Side-chain swaps in a nanobody against a bacterial plasmid stabilization system protein

The target is a bacterial plasmid stabilization system protein.

Target sequence: MKSIIIHEDAEAELWHAVDFYEDKVPGLGLDFEKSIRIALSSVQEAPKRWPKSKNGARRLLLDRFPFAIFYIEYTDFIWVIAFAHTSRKPFYWKKRIF

Starting nanobody, numbered sequentially rather than by an antibody scheme: QVQLQESGGGLVQPGGSLRLSCAASGDLSGIKAKGWYRQSPGKQRELVATIVPGGNKLHVYSVKGRFTISRENAKNAWYLQMNSLKPEDTGVYYCHAEDIDDEQSWGQGTQVTVSS

The two are predicted to dock like this:
């Protein structure tokens, strides 16, 4: 299975979302983190399953949380570029890959 | 497409240092990863380090803290600084590029030998 690299701004997004959900309901931040881990494992198992845009990024939408994972597949690794709330402006992360 | 040439390999004692260089020719604007692989005796070629367009770097666990990938875009070059070398680092080192169409380019390889 390919290794995952997480962009520093995506890591910050993940951490902030975990804190947000934990503040709303004790344990919800842990549920969110678990959902992310499961989704990332699914990406590692089948990196080509989700559609690729013209800039090479693929989008996985979580089932239970209004978040998407944006990632780019390479030969030997996967680069996660965003953990994006679905209300965010489309492609707000695009400068991260240039 | 892209042609790659390594330099900087050699024989070095344990604890020593080497700096590998990759010189690239051609159009690098479509390259989505620049990296270094190695092939140790009796093993398959494996990733050592890579750098992506946003500047993020990946170093595999066995070399983290000892090896550093860097790039010089103006010279179409990238480098592998190897410090605290160990006998297990012995192998042929290849520079590598991957483009947005998932096509790969490889150098011919440079030998690194770490022995007392």
């Amino acid at each position: 299975m390919k290794s995952i690299i997480i962009h520093e701004d995506a890591e910050a997004e993940l951490w902030h979302a975990v804190d947000f959900y934990e503040d709303k309901v004790p344990g919800l931040g842990l549920d969110f983190e678990k959902s992310i881990r499961i989704a990332l494992s699914s990406v590692q198992e089948a990196p080509k399953r989700w559609p690729k845009s013209k800039n090479g990024a693929r989008r996985l939408l979580l089932d239970r949380f209004p978040f998407a994972i944006f990632y780019i597949e390479y030969t030997d690794f996967i680069w996660v570029i965003a953990f994006a709330h679905t209300s965010r402006k489309p492609f707000y992360w695009k400068k991260r890959i240039f | 497409q892209v042609q790659l040439q390594e330099s900087g390999g050699g024989l070095v004692q344990p604890g020593g240092s080497l700096r590998l260089s990759c010189a690239a020719s051609g159009d690098l604007s479509g390259i989505k990863a620049k990296g270094w692989y190695r092939q140790s005796p009796g093993k398959q070629r494996e990733l050592v380090a890579t750098i992506v367009p946003g500047g993020n770097k990946l170093h595999v666990y066995s070399v983290k803290g000892r090896f550093t990938i860097s790039r010089e875009n103006a010279k179409n070059a990238w480098y592998l600084q190897m410090n605290s070398l160990k006998p297990e680092d012995t192998g042929v080192y290849y520079c590598h590029a991957e483009d947005i169409d998932d096509e790969q380019s490889w150098g011919q390889g440079t030998q690194v030998t770490v022995s007392s």

Every structure and outcome here comes from computation, not from experiment.

Trial 1. Leu58→Lys, in the binder's CDR2 loop, underperforms the starting design in silico. The swap trades a hydrophobic side chain for a positive charge, but neither version docks reliably, so contacts cannot explain the result. The starting design remains the current lead.

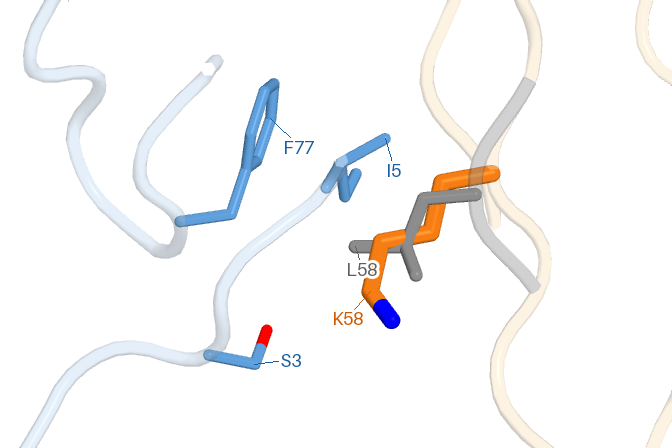
Leu58→Lys near target Ser3, Ile5 and Phe77, with the old side chain gray, the new one orange and target residues blue. Each close-up shows one of several predicted models, with close polar atoms joined by dashes; the description keeps to bonds found in a majority of the models.

Trial 2. Thr50→Glu/Val52→Pro ranks worse and is dropped. CDR2 receives both a negative charge and a proline that restricts its backbone. Either could be costly, and without a dependable model of the complex the cause stays open.

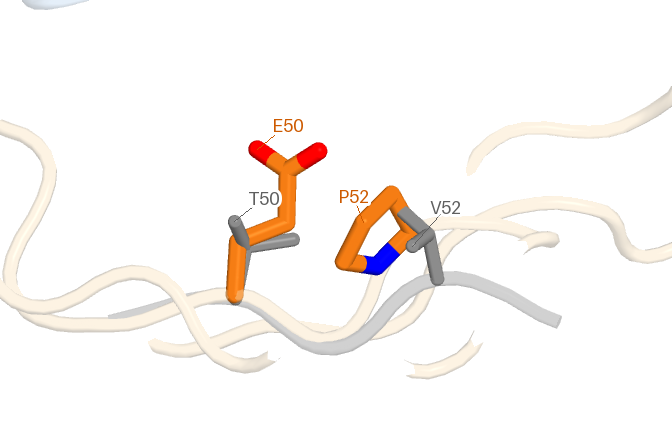
Thr50→Glu/Val52→Pro, with the old binder laid onto the new pose and no target residue close enough to draw.

Trial 3. The calculation disfavors Lys32→Met/Asn56→Ile, so the starting design stays. Polar side chains in CDR1 and CDR2 become hydrophobic, yet the binder still finds no well-defined position on the target.

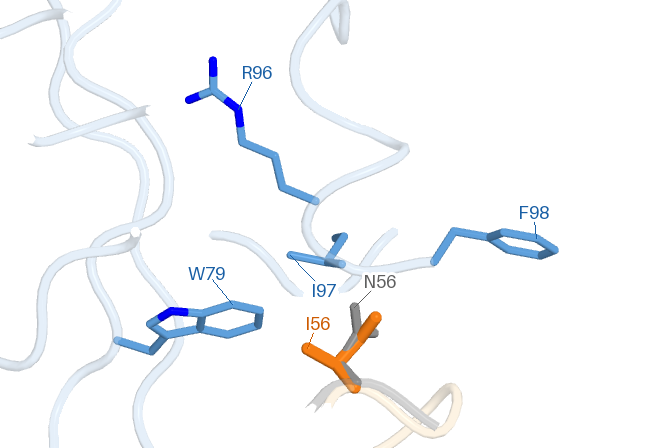
Asn56→Ile near target Trp79, Arg96, Ile97 and Phe98, with the old binder laid onto the new pose.

Trial 4. Gly54→Ser/Glu98→Asp leaves the ranking essentially unchanged and is not kept. In this model, Asp98 in CDR3 rests against target Tyr74, while Ser54 in CDR2 finds no lasting partner. A plausible contact does not by itself make a better design.

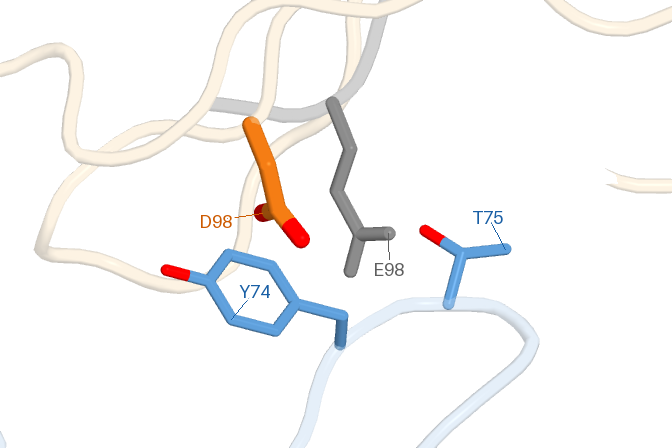
Glu98→Asp beside target Tyr74 and Thr75.

Trial 5. With Lys32→Arg/Gln104→Arg, the modelled interaction gets stronger, and this design becomes the current lead. Arg32 in CDR1 hydrogen-bonds to the backbone of target Glu73 and lies against target Tyr74, to which its own backbone also hydrogen-bonds. Arg104 in CDR3 touches target Thr75 and forms a salt bridge with target Asp76, which neutral glutamine could not do. Arginine's reach and charge seem to suit this acidic stretch, though the credit cannot be divided between the swaps.

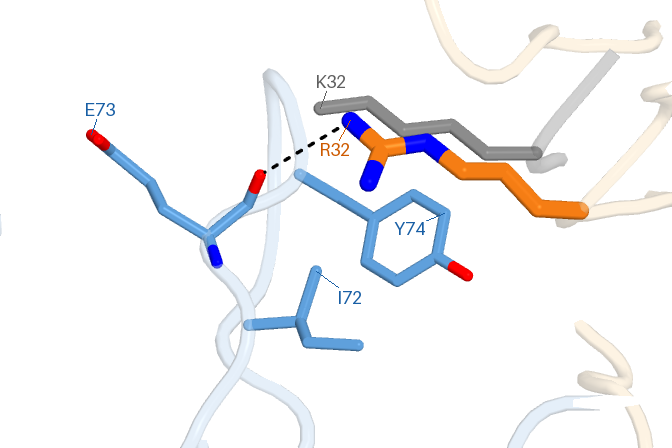
Lys32→Arg beside target Ile72, Glu73 and Tyr74.

Trial 6. Pro53→Arg, in CDR2, ranks far better and is carried forward. Proline sat against target Trp79, Ile97 and Phe98, whereas arginine lies along target Ile72 and Ile97 and hydrogen-bonds to the backbone of target Asn55. Binder Gly54 and Asn56 gain hydrogen bonds to the target backbone at Ile97 and Arg96, respectively, and binder Leu47 meets target Phe77. Asn56 loses its packing with target His7, as does binder Glu98 with target Tyr74. Removing the rigid proline may let the loop settle into a better fit.

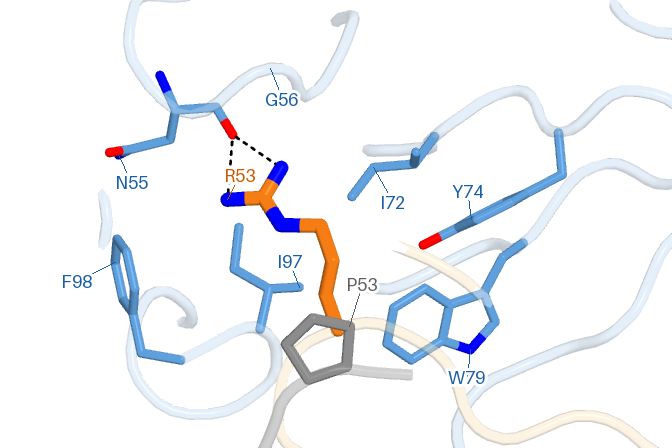
Pro53→Arg among target Asn55, Ile72, Trp79, Ile97 and Phe98, with the old binder laid onto the new pose.

Trial 7. Arg53→Ile/Gly54→Arg is strongly disfavored by the calculation and discarded. The binder can no longer be placed with confidence. Isoleucine cannot make arginine's side-chain hydrogen bond, and a bulky replacement for glycine may disturb the backbone pairing with target Ile97.

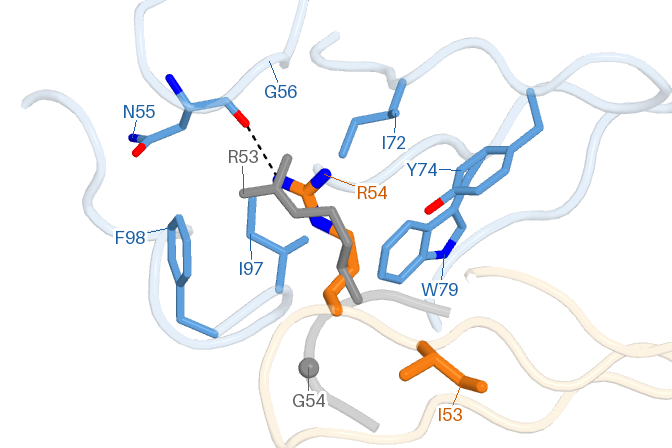
Arg53→Ile/Gly54→Arg near target Asn55, Ile72, Trp79 and Ile97.

Trial 8. Ala33→Tyr/Ile100→Asp outperforms the current lead in silico and replaces it. In CDR1, alanine reached only target Tyr74, while the tyrosine ring spans both Tyr74 and Phe77. Position 100 in CDR3 has no consistent target contact before or after. The added aromatic packing is a plausible cause, although the pair does not isolate it. The gain comes even though binder Arg53 and Gly54 lose their hydrogen bonds to the target and Arg53 loosens from target Ile97.

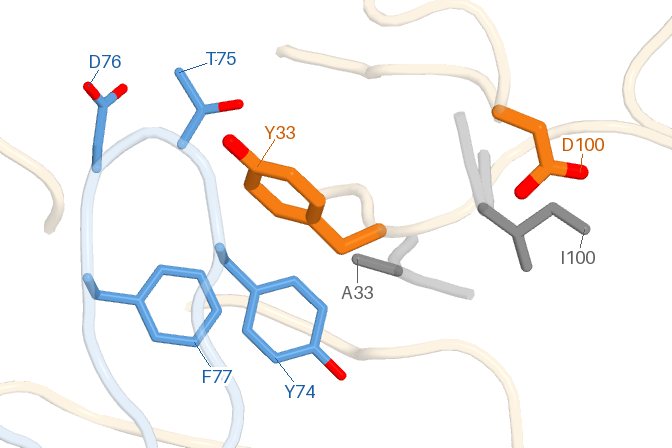
Ala33→Tyr/Ile100→Asp with target Tyr74, Thr75, Asp76 and Phe77.

Trial 9. His59→Asn, in CDR2, weakens the modelled interaction and is not kept. Both side chains only graze target Ile5, so the contacts do not explain the loss.

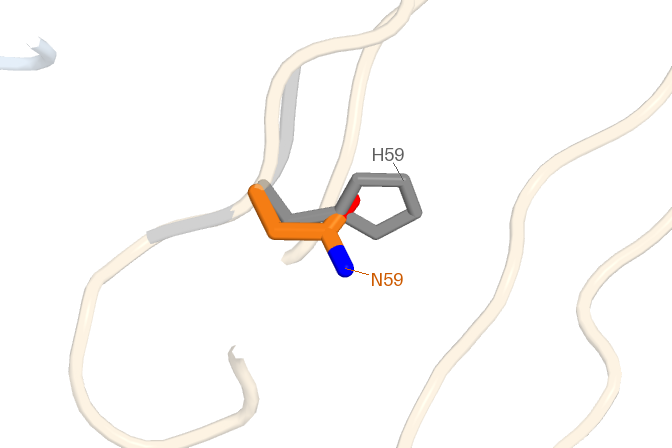
His59→Asn, with no target residue close enough to draw.

Trial 10. Tyr33→Ala/Asp102→Glu ranks worse, leaving the current lead in place. Alanine keeps target Tyr74 but loses Phe77. In CDR3, where Asp102 had no stable partner, Glu102 forms a salt bridge with target Lys48 but also approaches the negatively charged target Glu73. Binder Arg32, Gly54 and Asn56 gain hydrogen bonds, apparently too little to offset the missing ring or the possible repulsion.

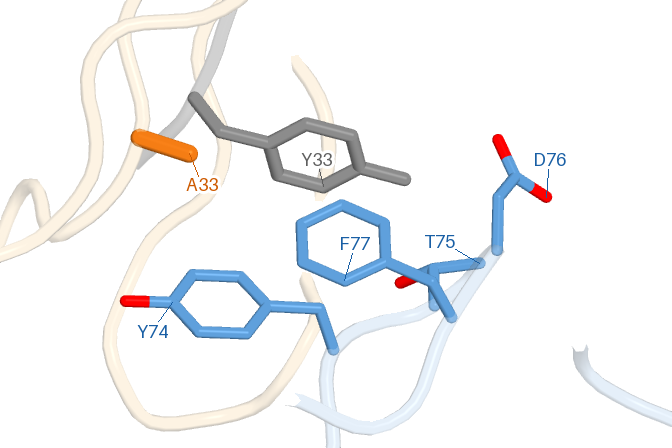
Tyr33→Ala beside target Tyr74, Thr75, Asp76 and Phe77.

Trial 11. Tyr33→Thr/Glu98→Thr underperforms badly in silico and is set aside. The variant has no trustworthy docked arrangement. Threonine is probably too short to span target Tyr74 and Phe77 as Tyr33 does, and it may also miss Glu98's hydrogen bond to target Thr75.

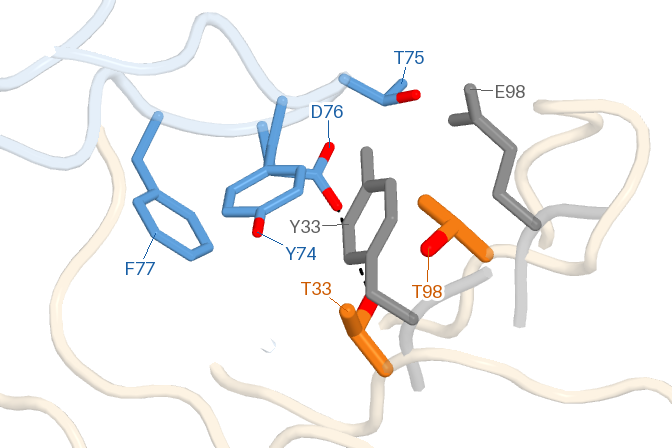
Tyr33→Thr/Glu98→Thr with target Tyr74, Thr75, Asp76 and Phe77.

Trial 12. With Tyr33→Arg/Asn56→Gln, the design ranks far worse and is dropped. Its placement becomes uncertain, so any explanation rests on the old contacts. Arginine puts a charge where a ring met two target aromatics. Glutamine's extra carbon may spoil the fit that lets Asn56 touch target Trp79 while hydrogen-bonding to the backbone of target Arg96.

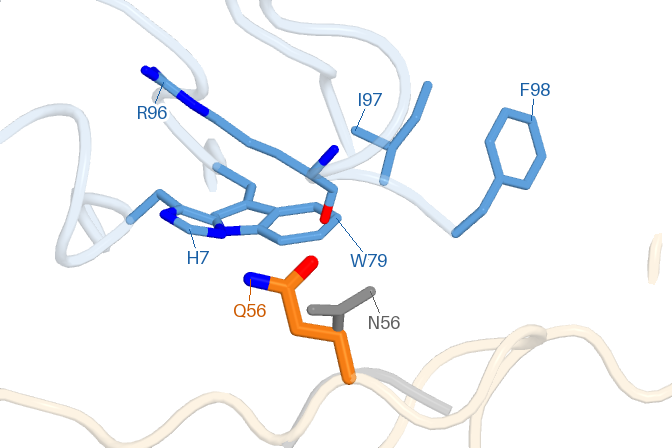
Asn56→Gln near target His7, Trp79 and Arg96, with the variant laid onto the earlier design's pose.

Trial 13. Leu58→Gly makes the modelled interaction much weaker, and leucine stays. Leucine nestles against target Ile5, Phe77 and Trp79, while glycine, lacking a side chain, merely skims the surface. The binder shifts: Arg32 and Tyr33 lose target Tyr74, and new contacts, such as Tyr33's hydrogen bond to target Asp76, do not compensate. This single swap suggests that Leu58 is a hydrophobic anchor for the whole pose.

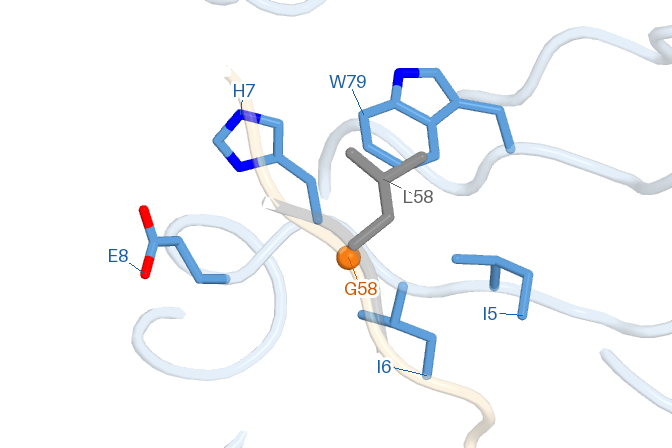
Leu58→Gly near target Ile5, Ile6, His7, Glu8 and Trp79, with the old binder laid onto the new pose.

Trial 14. The calculation heavily disfavors Arg32→Trp/Arg53→Asn, and both arginines remain. No reliable complex emerges. In the current lead, Arg32 engages target Tyr74 and the Glu73 backbone, while Arg53 only brushes target Ile97. That makes the bulky, rigid tryptophan the likelier cause, though either swap could contribute.

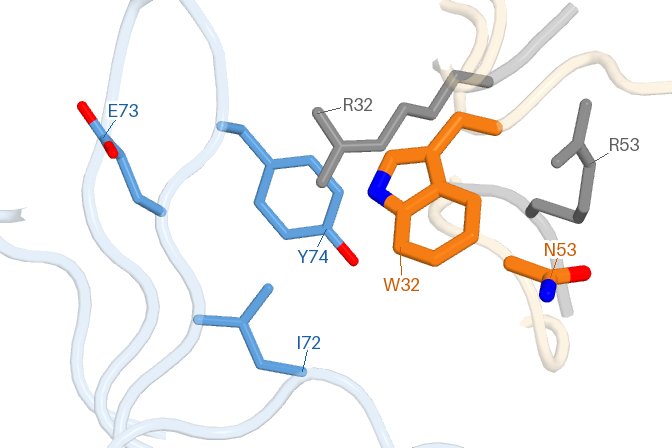
Arg32→Trp/Arg53→Asn with target Ile72, Glu73 and Tyr74.

Trial 15. Lys34→Leu/Asp102→Glu is favored by the calculation and becomes the current lead. Neither position holds a persistent target contact before or after, so the interface offers no explanation. Replacing a CDR1 charge with leucine might help the binder's own packing, but that is conjecture.

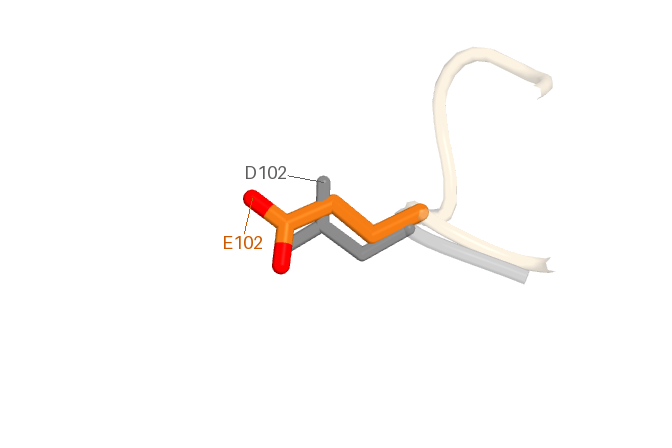
Asp102→Glu, with no target residue near enough to be shown.

Trial 16. Tyr33→Ala, now alone, ranks far worse and is rejected. Alanine again touches target Tyr74 without reaching Phe77. The salt bridge from framework Lys64 to target Glu11 also disappears, while binder Arg104 gains contact with target Thr75. This trial isolates the value of the tyrosine, which probably lies in bridging the two target rings.

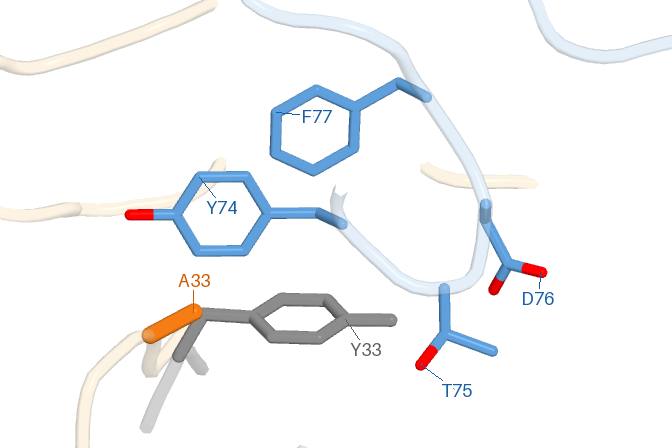
Tyr33→Ala with target Tyr74, Thr75, Asp76 and Phe77.

Trial 17. Tyr33→Gln/Glu98→Gln underperforms in silico and is not adopted. Gln98 preserves the hydrogen bond to target Thr75, so that bond needs no charge. Gln33 keeps target Tyr74 but misses Phe77, and binder Lys64 again loses its salt bridge. A flexible polar side chain seems a poor substitute for the ring.

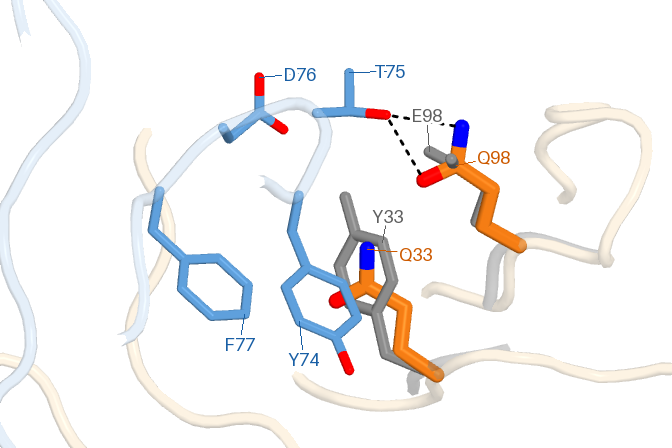
Tyr33→Gln/Glu98→Gln beside target Tyr74, Thr75, Asp76 and Phe77.

Trial 18. With Tyr33→Ala/Arg104→Glu, the modelled interaction gets far weaker, and the current lead stands. Position 33 loses target Phe77, and binder Lys64 loses target Glu11. Glu104 touches target Thr75 but sets a negative charge beside target Asp76, arginine's former salt-bridge partner. New hydrogen bonds from binder Arg32, Asn56 and Glu98 do not rescue the design. Repulsion is plausible, but the alanine swap alone already causes a large loss.

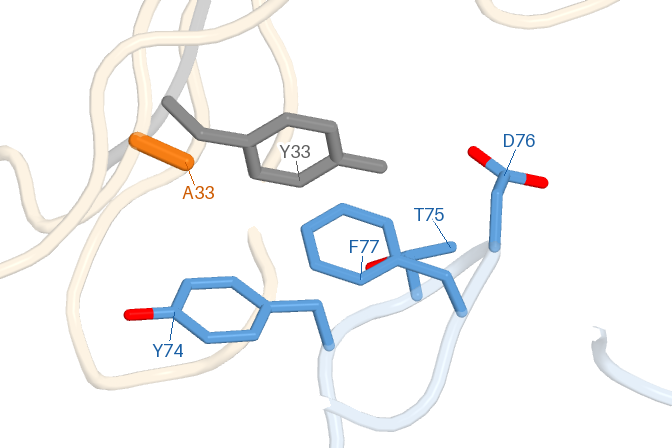
Tyr33→Ala near target Tyr74, Thr75, Asp76 and Phe77.

Trial 19. Arg32→Gln/Leu58→Glu ranks far worse and is discarded. Gln32 touches and hydrogen-bonds to target Tyr74 but lacks arginine's bond to the target Glu73 backbone. Glu58 leaves the hydrophobic patch, probably because burying a charge there is costly. The binder shifts, with Thr50 losing target Phe77 and Asn56 losing target Trp79 and Arg96, while binder His59 and Tyr61 move onto the patch.

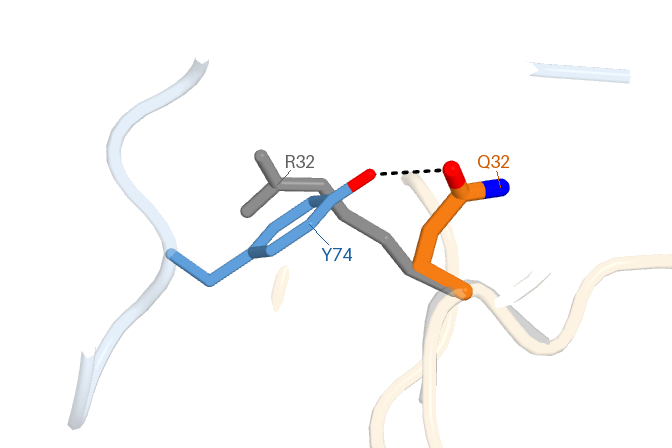
Arg32→Gln beside target Tyr74, with the old binder laid onto the new pose.

The best design overall comes from trial 15 and carries Lys32→Arg/Ala33→Tyr/Lys34→Leu/Pro53→Arg/Ile100→Asp/Asp102→Glu/Gln104→Arg. It ranks far better than the start, and its interface is predicted with confidence.

Final sequence: QVQLQESGGGLVQPGGSLRLSCAASGDLSGIRYLGWYRQSPGKQRELVATIVRGGNKLHVYSVKGRFTISRENAKNAWYLQMNSLKPEDTGVYYCHAEDDDEERSWGQGTQVTVSS

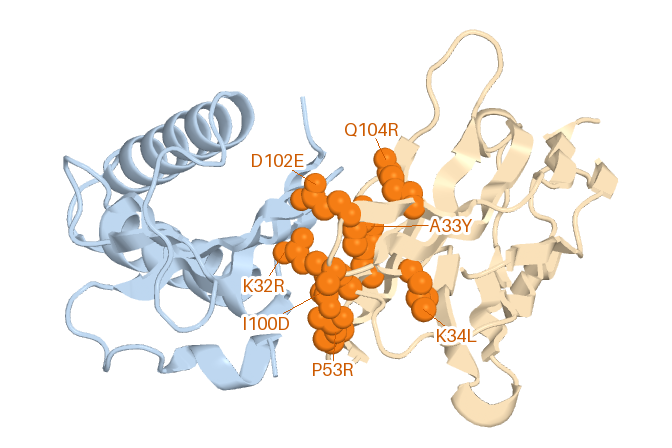
The whole final complex, with the target pale blue, the binder pale orange and side chains that differ from the start as orange spheres.

The predictions favor a binder that covers the target's hydrophobic surface at Ile5, Tyr74, Phe77 and Trp79. Single swaps best support an aromatic ring at binder position 33, spanning target Tyr74 and Phe77, and a hydrophobic side chain such as leucine at 58. Binder Leu47, Thr50 and Val52 complete this packing. At 53, arginine is strongly favored over proline, although its direct contacts fade in later designs.

Around that core, the models favor matched polar partners, on less direct evidence. Binder Arg32 and Asn56 hydrogen-bond to the target backbone at Glu73 and Arg96, respectively, and binder Glu98 and Tyr37 do so to target Thr75 and Asp76. Positive charges meet the target's acids, binder Arg104 with Asp76 and Lys64 with Glu11.

The calculations argue against small or non-aromatic residues at binder position 33 and against glycine or a charge at 58. Paired swaps also suggest avoiding an acid at 104 and keeping Arg32 and Asn56. In these models, extra hydrogen bonds at the edge do not make up for lost packing in the core.